Changing a minibinder against a bacterial SCO family protein

A phenylalanine in a surface loop is the most distinctive residue of this site, offering an aromatic ring for a binder helix to rest on. Nearby runs a strand with backbone groups available for pairing. The target is a bacterial SCO family protein, and the binder is a 91-residue minibinder. Every structure and binding effect here is a computer prediction, with nothing measured.

Target sequence: MSLRGFRGKAVAITFIFASCTDTCPVLTNNMARVQDELGSAFGSKIAFVSITVDPERDTPEVLKQYAENFGANLDGWAFLTGDLATVRSVGRKYGVFARKTTAGDVNHIFLTSLIDPKGILRVQYVGARFDLEEFQRDLLSLVDESK

Starting binder: SPVEFKETVDKSAIVTIAIRVDGRLIRVSFPKLGEGENYLEDASEEDYLEIMDLMERMLRARSRRERERLLRRLLRLLRRVYGRRVRIVFQ

Predicted complex (target, then binder):
Amino acid sequence: MSLRGFRGKAVAITFIFASCTDTCPVLTNNMARVQDELGSAFGSKIAFVSITVDPERDTPEVLKQYAENFGANLDGWAFLTGDLATVRSVGRKYGVFARKTTAGDVNHIFLTSLIDPKGILRVQYVGARFDLEEFQRDLLSLVDESK
Amino acid sequence: SPVEFKETVDKSAIVTIAIRVDGRLIRVSFPKLGEGENYLEDASEEDYLEIMDLMERMLRARSRRERERLLRRLLRLLRRVYGRRVRIVFQ
């Protein structure tokens, strides 16, 4: 998986799974609010990418419904799945390790990564409850660096 | 929230972990030596997961005393993992 298609844009990358009942809904809802506040910059200068950590259950159809439930604009926000080995490899590349619990739930570290328009990882926020004004400001600052 | 973590890398490839805890700001900095996407990659997977576990426990901690205990453990771990090039600044 490569971010080459996103060169020239600032990118926010998160890791989620559709059956997550607490942290993922908070994270995705907060990103949808920022999507709306970014206006015309969203899509053209800023992209969001959400990657499942549970591809065995998260089909493209499941992820589409998840995205629609949160009001995600799919023109600028990609929801990605793939085979388990690929998803795990990408997760480790961004510091995200996911494992299934005995009960079948998925446990993973919640990190949100900001990639600058040159494709360089610049910022990571820990958890789902980071400062949204700072998140928006950081994304816009990364866009401004390419002026 | 009484605890926030933000990790950045600047143009000189210096990684900074900004820790906001109970109104204080602590900055832990060290050079990024690896070429990978995860700028904490100089750590073994085991050490990285221990760092992340401590951060998550600090996010969940309900008392200032517990957050102080976890903070001390986190700073010791970061210095052990990233070595002599770690700089810690309290603000």

The binder's first strand pairs with the target strand, with backbone hydrogen bonds from E7 to target Q124 and from V9 to target R122. Binder F5 rests on target V126 and binder T8 on target V123, while binder K6 lies across target V123 and Y125 and forms salt bridges with E134 and D138. A binder loop carrying E37 and N38 meets target K93 and Y94. From the binder's first helix, E45, Y48 and L49 surround that phenylalanine, target F97, and M52 reaches target I109.

All changes are to the binder. Each design is made from, and compared with, the best one so far, which I call the reference.

The first design combines F5->W, K6->H, E7->Y and E45->F, and it ranks far lower than the start. No reliable bound arrangement is predicted, so there are no new contacts to read. Histidine is shorter than lysine and mostly neutral, making it an unlikely substitute in the salt bridges to target E134 and D138, but any of the new rings could contribute.

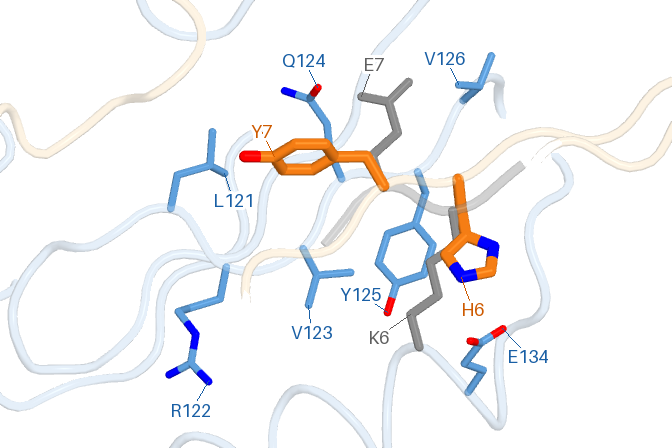
Binder K6->H and E7->Y beside target L121 through V126 and E134, with old side chains gray, new ones orange and target residues blue. In every panel, a dashed line is a polar contact in that particular model; the text goes by what most predictions agree on, which may be fewer bonds.

V9->L alone ranks far lower too. Valine's backbone hydrogen bonds to target R122 give way to leucine packing against target V123, the binder shifts, and binder T8 loses its own contact with V123. In this background, the longer side chain seems to find room at the expense of strand pairing.

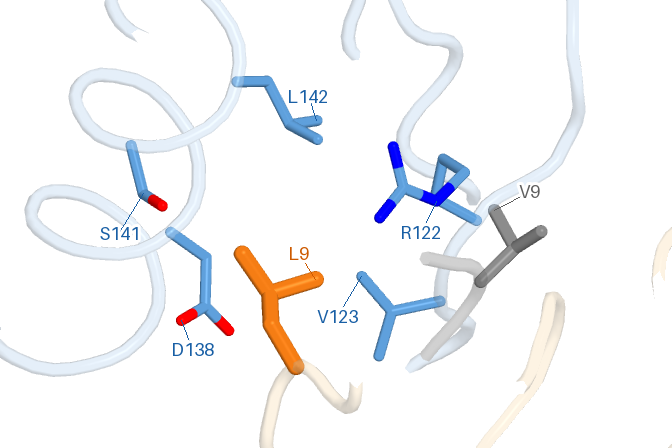
Binder V9->L near target R122, V123, D138 and L142, with the old binder laid onto the new pose.

Together, K6->L, E7->N, T8->Y and K11->N rank far below the reference. The binder cannot be placed with confidence. Its K11 only grazes target R122 and E145 to begin with, so I suspect the strand changes more: leucine cannot form salt bridges, and tyrosine is much bulkier than the threonine against target V123.

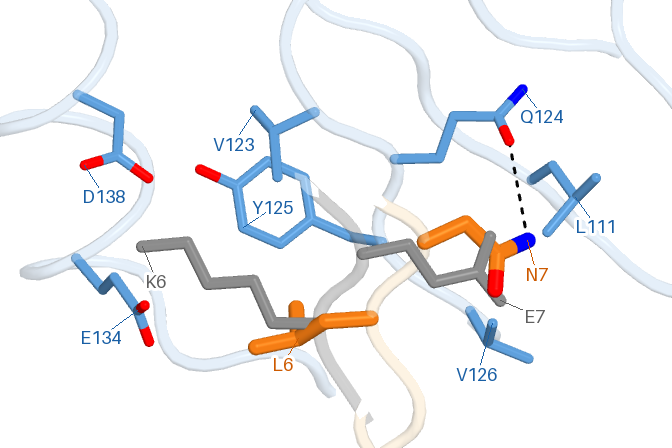
Binder K6->L and E7->N with target V123 through V126, E134 and D138.

With V9->A, the design ranks far lower and has no dependable pose. Valine bonds to target R122 through its backbone, which alanine could in principle also do. Alanine favors strands less, however, so it may hold this segment in pairing geometry less well.

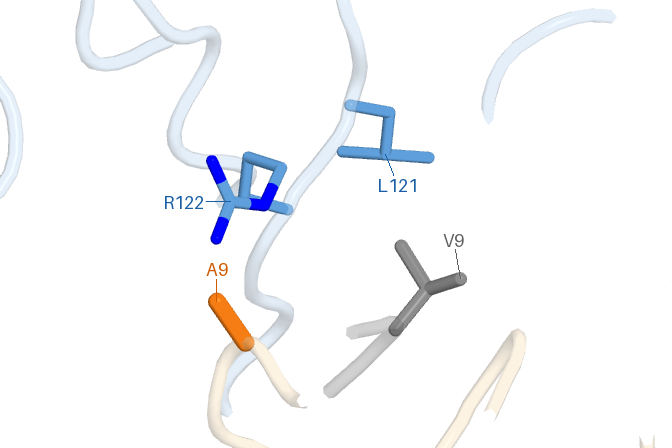
Binder V9->A beside target L121 and R122, with the variant laid onto the reference pose.

Next come F5->L, K6->T, E37->Y and L59->I, which rank much lower. The original residues touch target V126, the acidic pair E134 and D138, and K93 and Y94, and no trustworthy complex shows what their replacements do. Losing binder K6 is again a plausible cause, though it is not isolated.

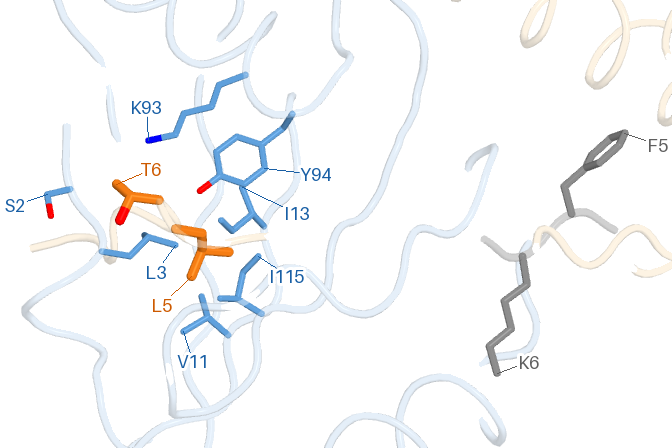
Binder K6->T and F5->L, with the variant laid onto the reference pose and target S2, L3, V11, I13, K93, Y94 and I115 drawn.

The combination F5->I, V9->I, E37->R and L49->M ranks about level with the reference and is not kept. Binder I5 still packs against target V126 and adds backbone pairing there, while I9 keeps the bonds to target R122 and packs against it and L121. Binder M49 stays on target F97, and binder M55 and L59 settle onto target V126, but R37 only skims target K93, Y94 and their neighbors. Strand-friendly isoleucines appear acceptable, and gains there may be offset in the loop.

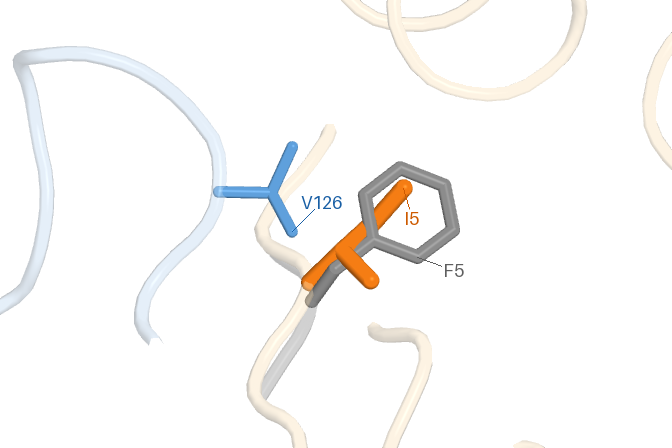
Binder F5->I next to target V126.

T8->E ranks far lower. Threonine packs against target V123, whereas glutamate brings a negative charge close to target E134. Repulsion on top of lost packing is the likely explanation.

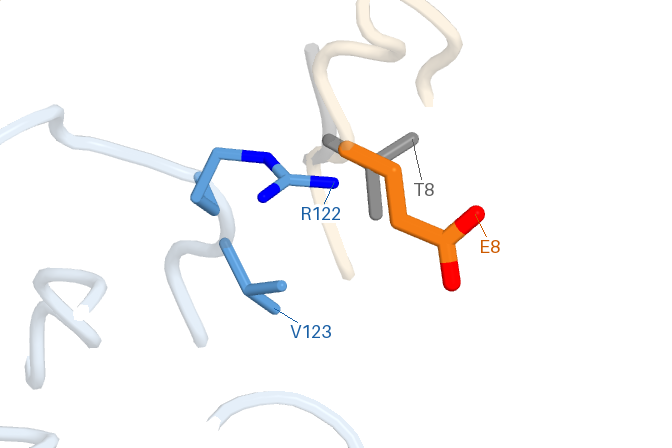
Binder T8->E with target R122 and V123.

The loop change E37->P ranks higher and becomes the reference. Proline keeps the contacts with target K93 and Y94 and adds target L121. Its nonpolar ring suits the tyrosine and leucine, and its restricted backbone may also steady the loop.

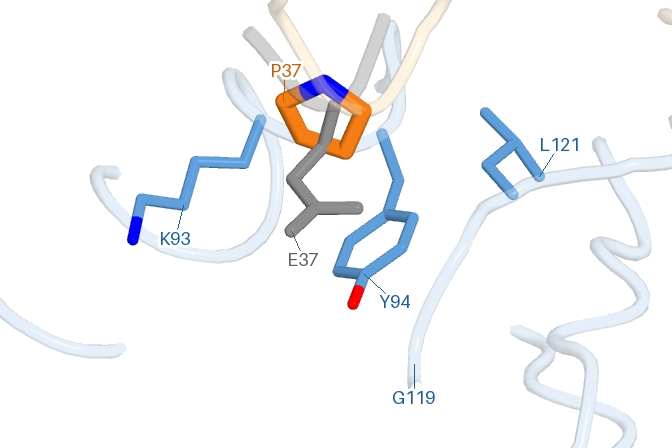
Binder E37->P among target K93, Y94, G119 and L121.

On that background, L59->T ranks far lower. In the reference, this helix leucine rests on target V126, and threonine makes no lasting contact with the target. A shorter, more polar side chain probably leaves the valine less covered, and threonine is also less suited to a helix.

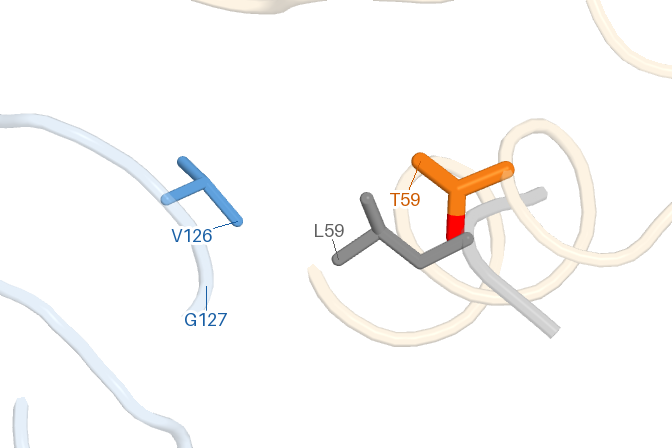
Binder L59->T near target V126 and G127.

Reversing a charge with E4->R gives a design that ranks higher, and it is carried forward along with P37. Glutamate only brushes target R129, while arginine forms a salt bridge with target D131. Binder N38 loses its backbone pairing with target K93 and its packing against Y94, so the new charge pair apparently outweighs some loosening of the loop.

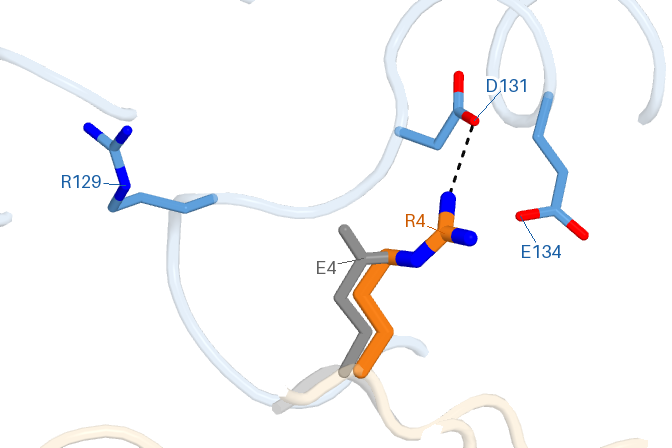
Binder E4->R with target R129, D131 and E134.

The design with E7->M, V9->L, L25->N and G34->S ranks higher, and all four changes enter the reference. Methionine keeps the backbone pairing with target Q124 and adds side-chain packing against it. Binder L9 now preserves the hydrogen bonds to target R122 that it lost when introduced into the starting design, so its effect seems to depend on its surroundings. Binder positions 25 and 34 have no stable target contact before or after, and binder M55 comes off target V126. The added packing is an attractive explanation, but this comparison cannot divide the credit.

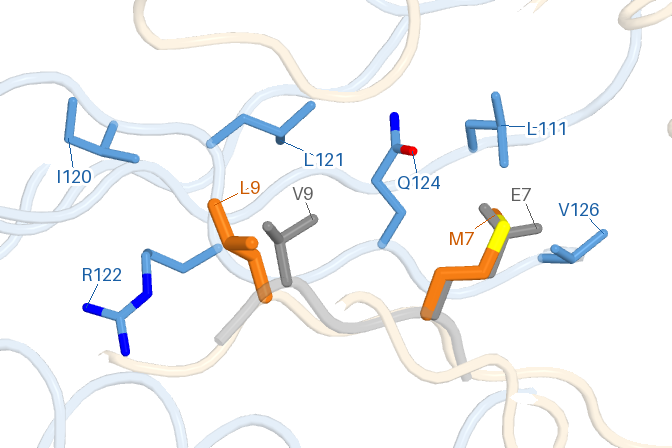
Binder E7->M and V9->L alongside target L111, L121, R122, Q124 and V126.

Tried on this newer reference, L59->T again ranks far lower. Threonine hardly reaches target V126, and the binder moves. Its R4 loses the salt bridge to target D131, its T8 leaves target V123, and its L9 loses a hydrogen bond to target R122. This suggests that the helix leucine helps keep the strand in position too.

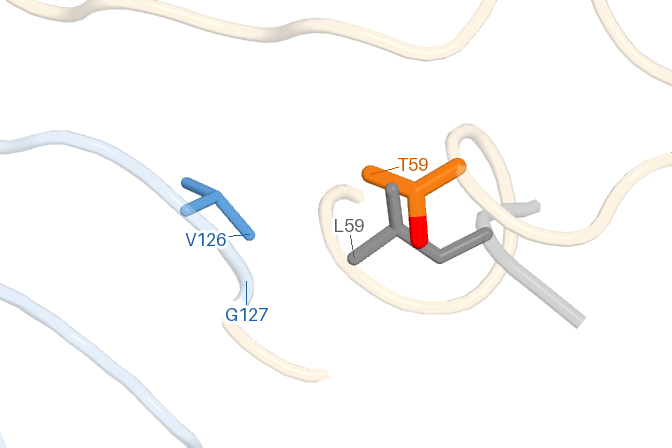
Binder L59->T beside target V126 and G127.

N38->H ranks far below the reference. Here asparagine hydrogen bonds to the backbone of target K93, while histidine instead leans on target L121 in a shifted pose. Binder E56 gains packing against target I109, evidently without making up the difference. The small amide probably fits the backbone contact in a way the ring does not.

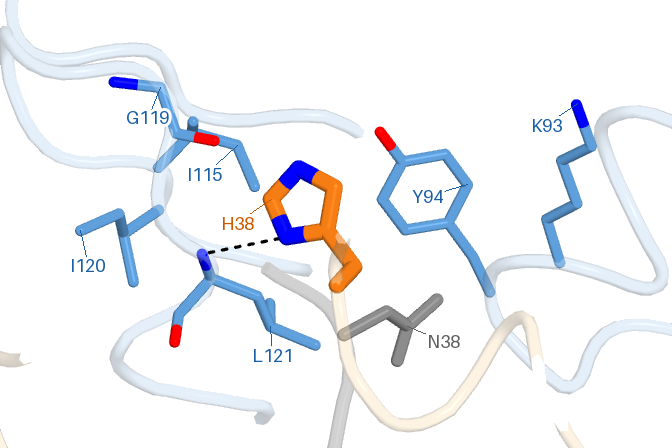
Binder N38->H with target K93, Y94, I120 and L121.

Combining T8->M, Y48->H, E56->I and L59->S produces a design that ranks much lower. Histidine retains tyrosine's hydrogen bond to the backbone of target G95 and its packing against G95 and F97. However, binder M8 only grazes target R122 and V123, S59 loses target V126, and position 56 remains marginal. Binder Y39 gains packing on target Q124, while binder L9 loses a hydrogen bond to target R122. Given the threonine results, serine at 59 is a reasonable suspect.

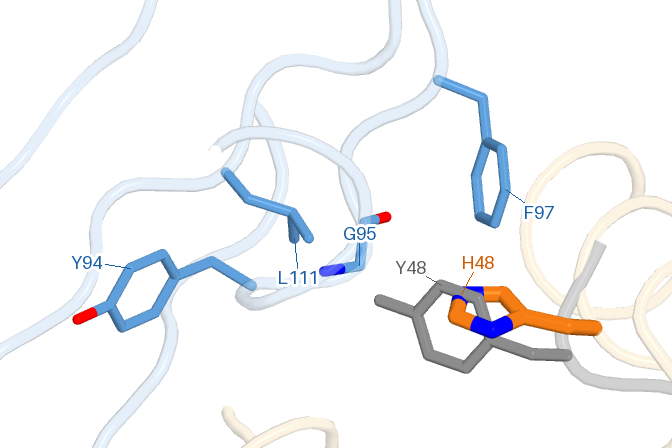
Binder Y48->H against target Y94, G95, F97 and L111.

The single change M7->S ranks far lower, with no convincing bound pose. Methionine both pairs with and packs against target Q124. Serine could make the backbone bond, but it may be too short to fill the space that methionine, or the earlier glutamate, occupies.

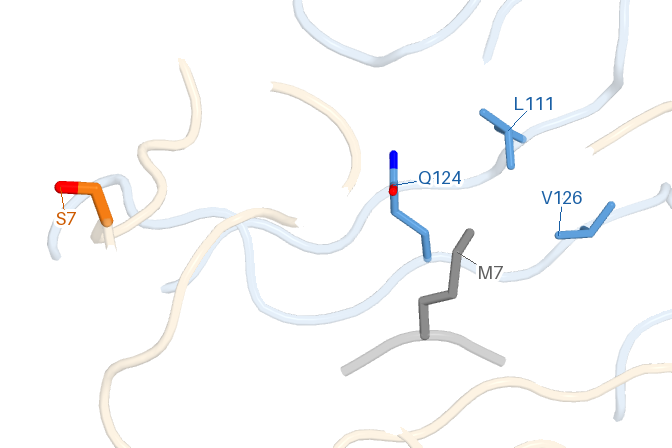
Binder M7->S near target L111, Q124 and V126, with the variant laid onto the reference pose.

With F5->E, K6->N, L9->F and K11->T, the design ranks far lower and its placement is uncertain. The changes put a charge where phenylalanine covers target V126, remove the lysine that bridges to target E134 and D138, add bulk near target R122, and shorten the residue touching target E145. Any of these could contribute.

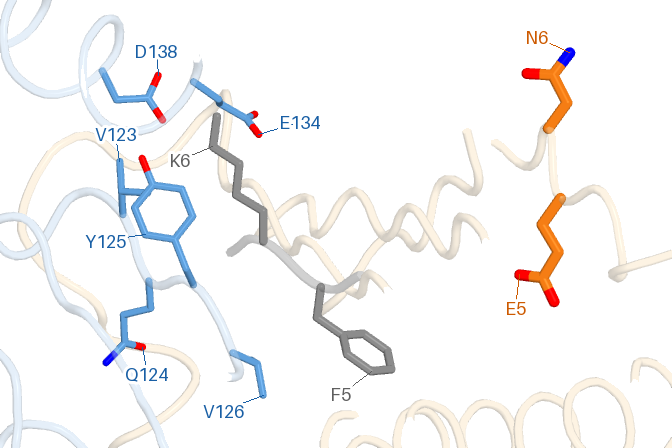
Binder K6->N and F5->E with target V123 through V126, E134 and D138, the variant laid onto the reference pose.

E56->M leaves the rank essentially unchanged, and the reference stays. Glutamate just reaches target I109, and methionine just reaches target F110 and V126. The position seems too peripheral for a nonpolar side chain to bury much surface.

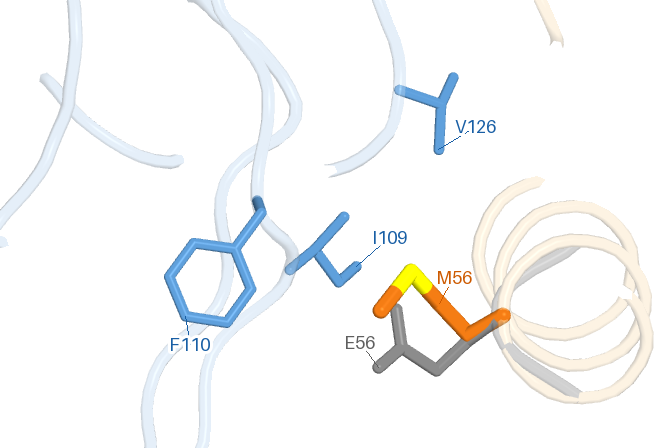
Binder E56->M near target I109, F110 and V126.

Restoring the original residue with L9->V ranks lower. Valine keeps the backbone-to-backbone pairing with target R122 but loses the additional hydrogen bond from its backbone to that residue. Leucine is therefore preferred in this background, the reverse of the starting design, perhaps because the intervening changes alter how the strand sits.

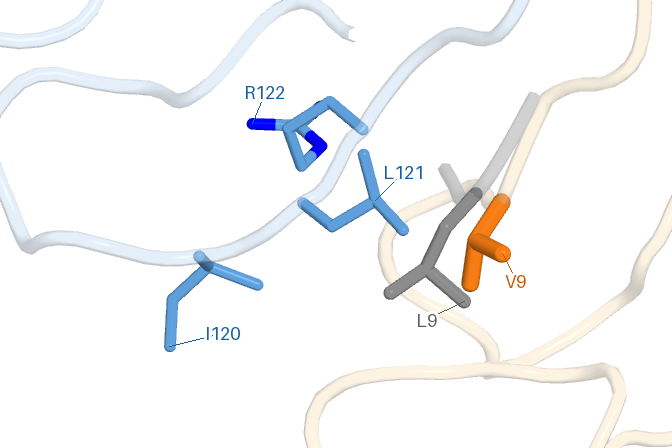
Binder L9->V beside target I120, L121 and R122.

The set M7->Y, D10->M, E56->N and L59->I ranks far lower. Tyrosine keeps the contacts with target Q124 and adds V126, N56 packs against target I109, and binder L9 gains packing on target R122 while losing a hydrogen bond to it. Meanwhile, I59 only skims target V126, M10 loses aspartate's slight contact with target R122, and binder T8 and Y39 come away from target V123 and L121, respectively. The new packing seems not to repay the scattered losses.

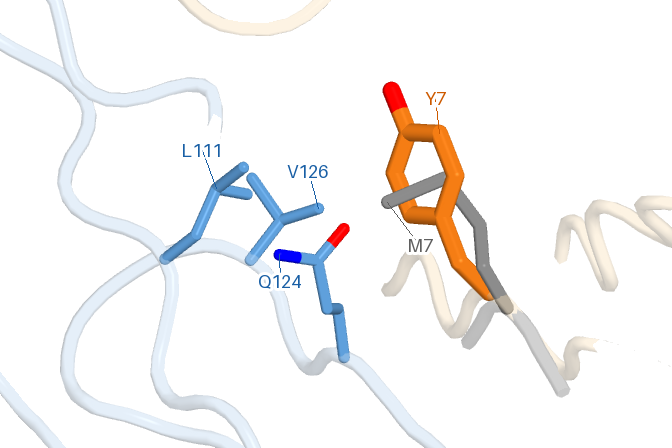
Binder M7->Y with target L111, Q124 and V126.

The best design overall carries E4->R, E7->M, V9->L, L25->N, G34->S and E37->P. It ranks far higher than the start, and its interface is predicted with confidence. In that model, binder P37 rests on target I120, with binder Y39 and L40 covering target L121 and contacting Q124.

Final binder: SPVRFKMTLDKSAIVTIAIRVDGRNIRVSFPKLSEGPNYLEDASEEDYLEIMDLMERMLRARSRRERERLLRRLLRLLRRVYGRRVRIVFQ

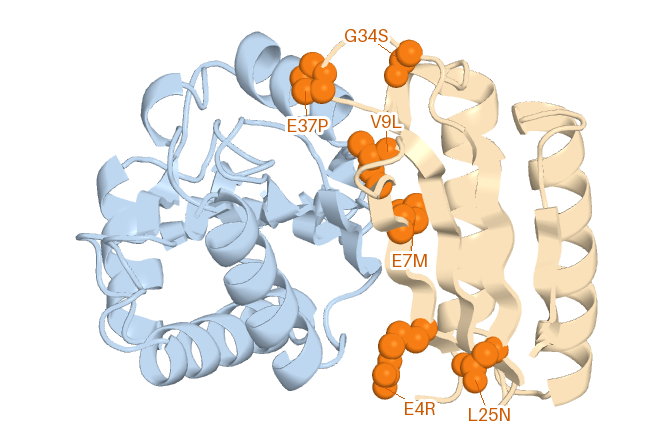
The whole final complex, with the target pale blue, the binder pale orange and side chains that differ from the start shown as orange spheres.

For this target, the predictions favor a binder strand whose positions 5, 7 and 9 pair with target V126, Q124 and R122. They favor a substantial nonpolar residue at 5, a long side chain such as methionine at 7, and threonine over an acid at 8. Position 9 suits a branched aliphatic residue, with the choice of valine or leucine depending on background. Positive charge is favored facing the target's acidic patch, with binder R4 at D131 and binder K6 at E134 and D138, although K6 is only ever changed in combination.

Beyond the strand, the predictions favor proline at binder position 37, asparagine at 38 for the backbone of target K93, and leucine at 59 over target V126. Binder E45, Y48 and L49 remain around target F97, but none is tested alone. They disfavor shrinking binder positions 7, 9 or 59, putting negative charge near target E134, and adding packing at the cost of the hydrogen bonds that align the strand and loop.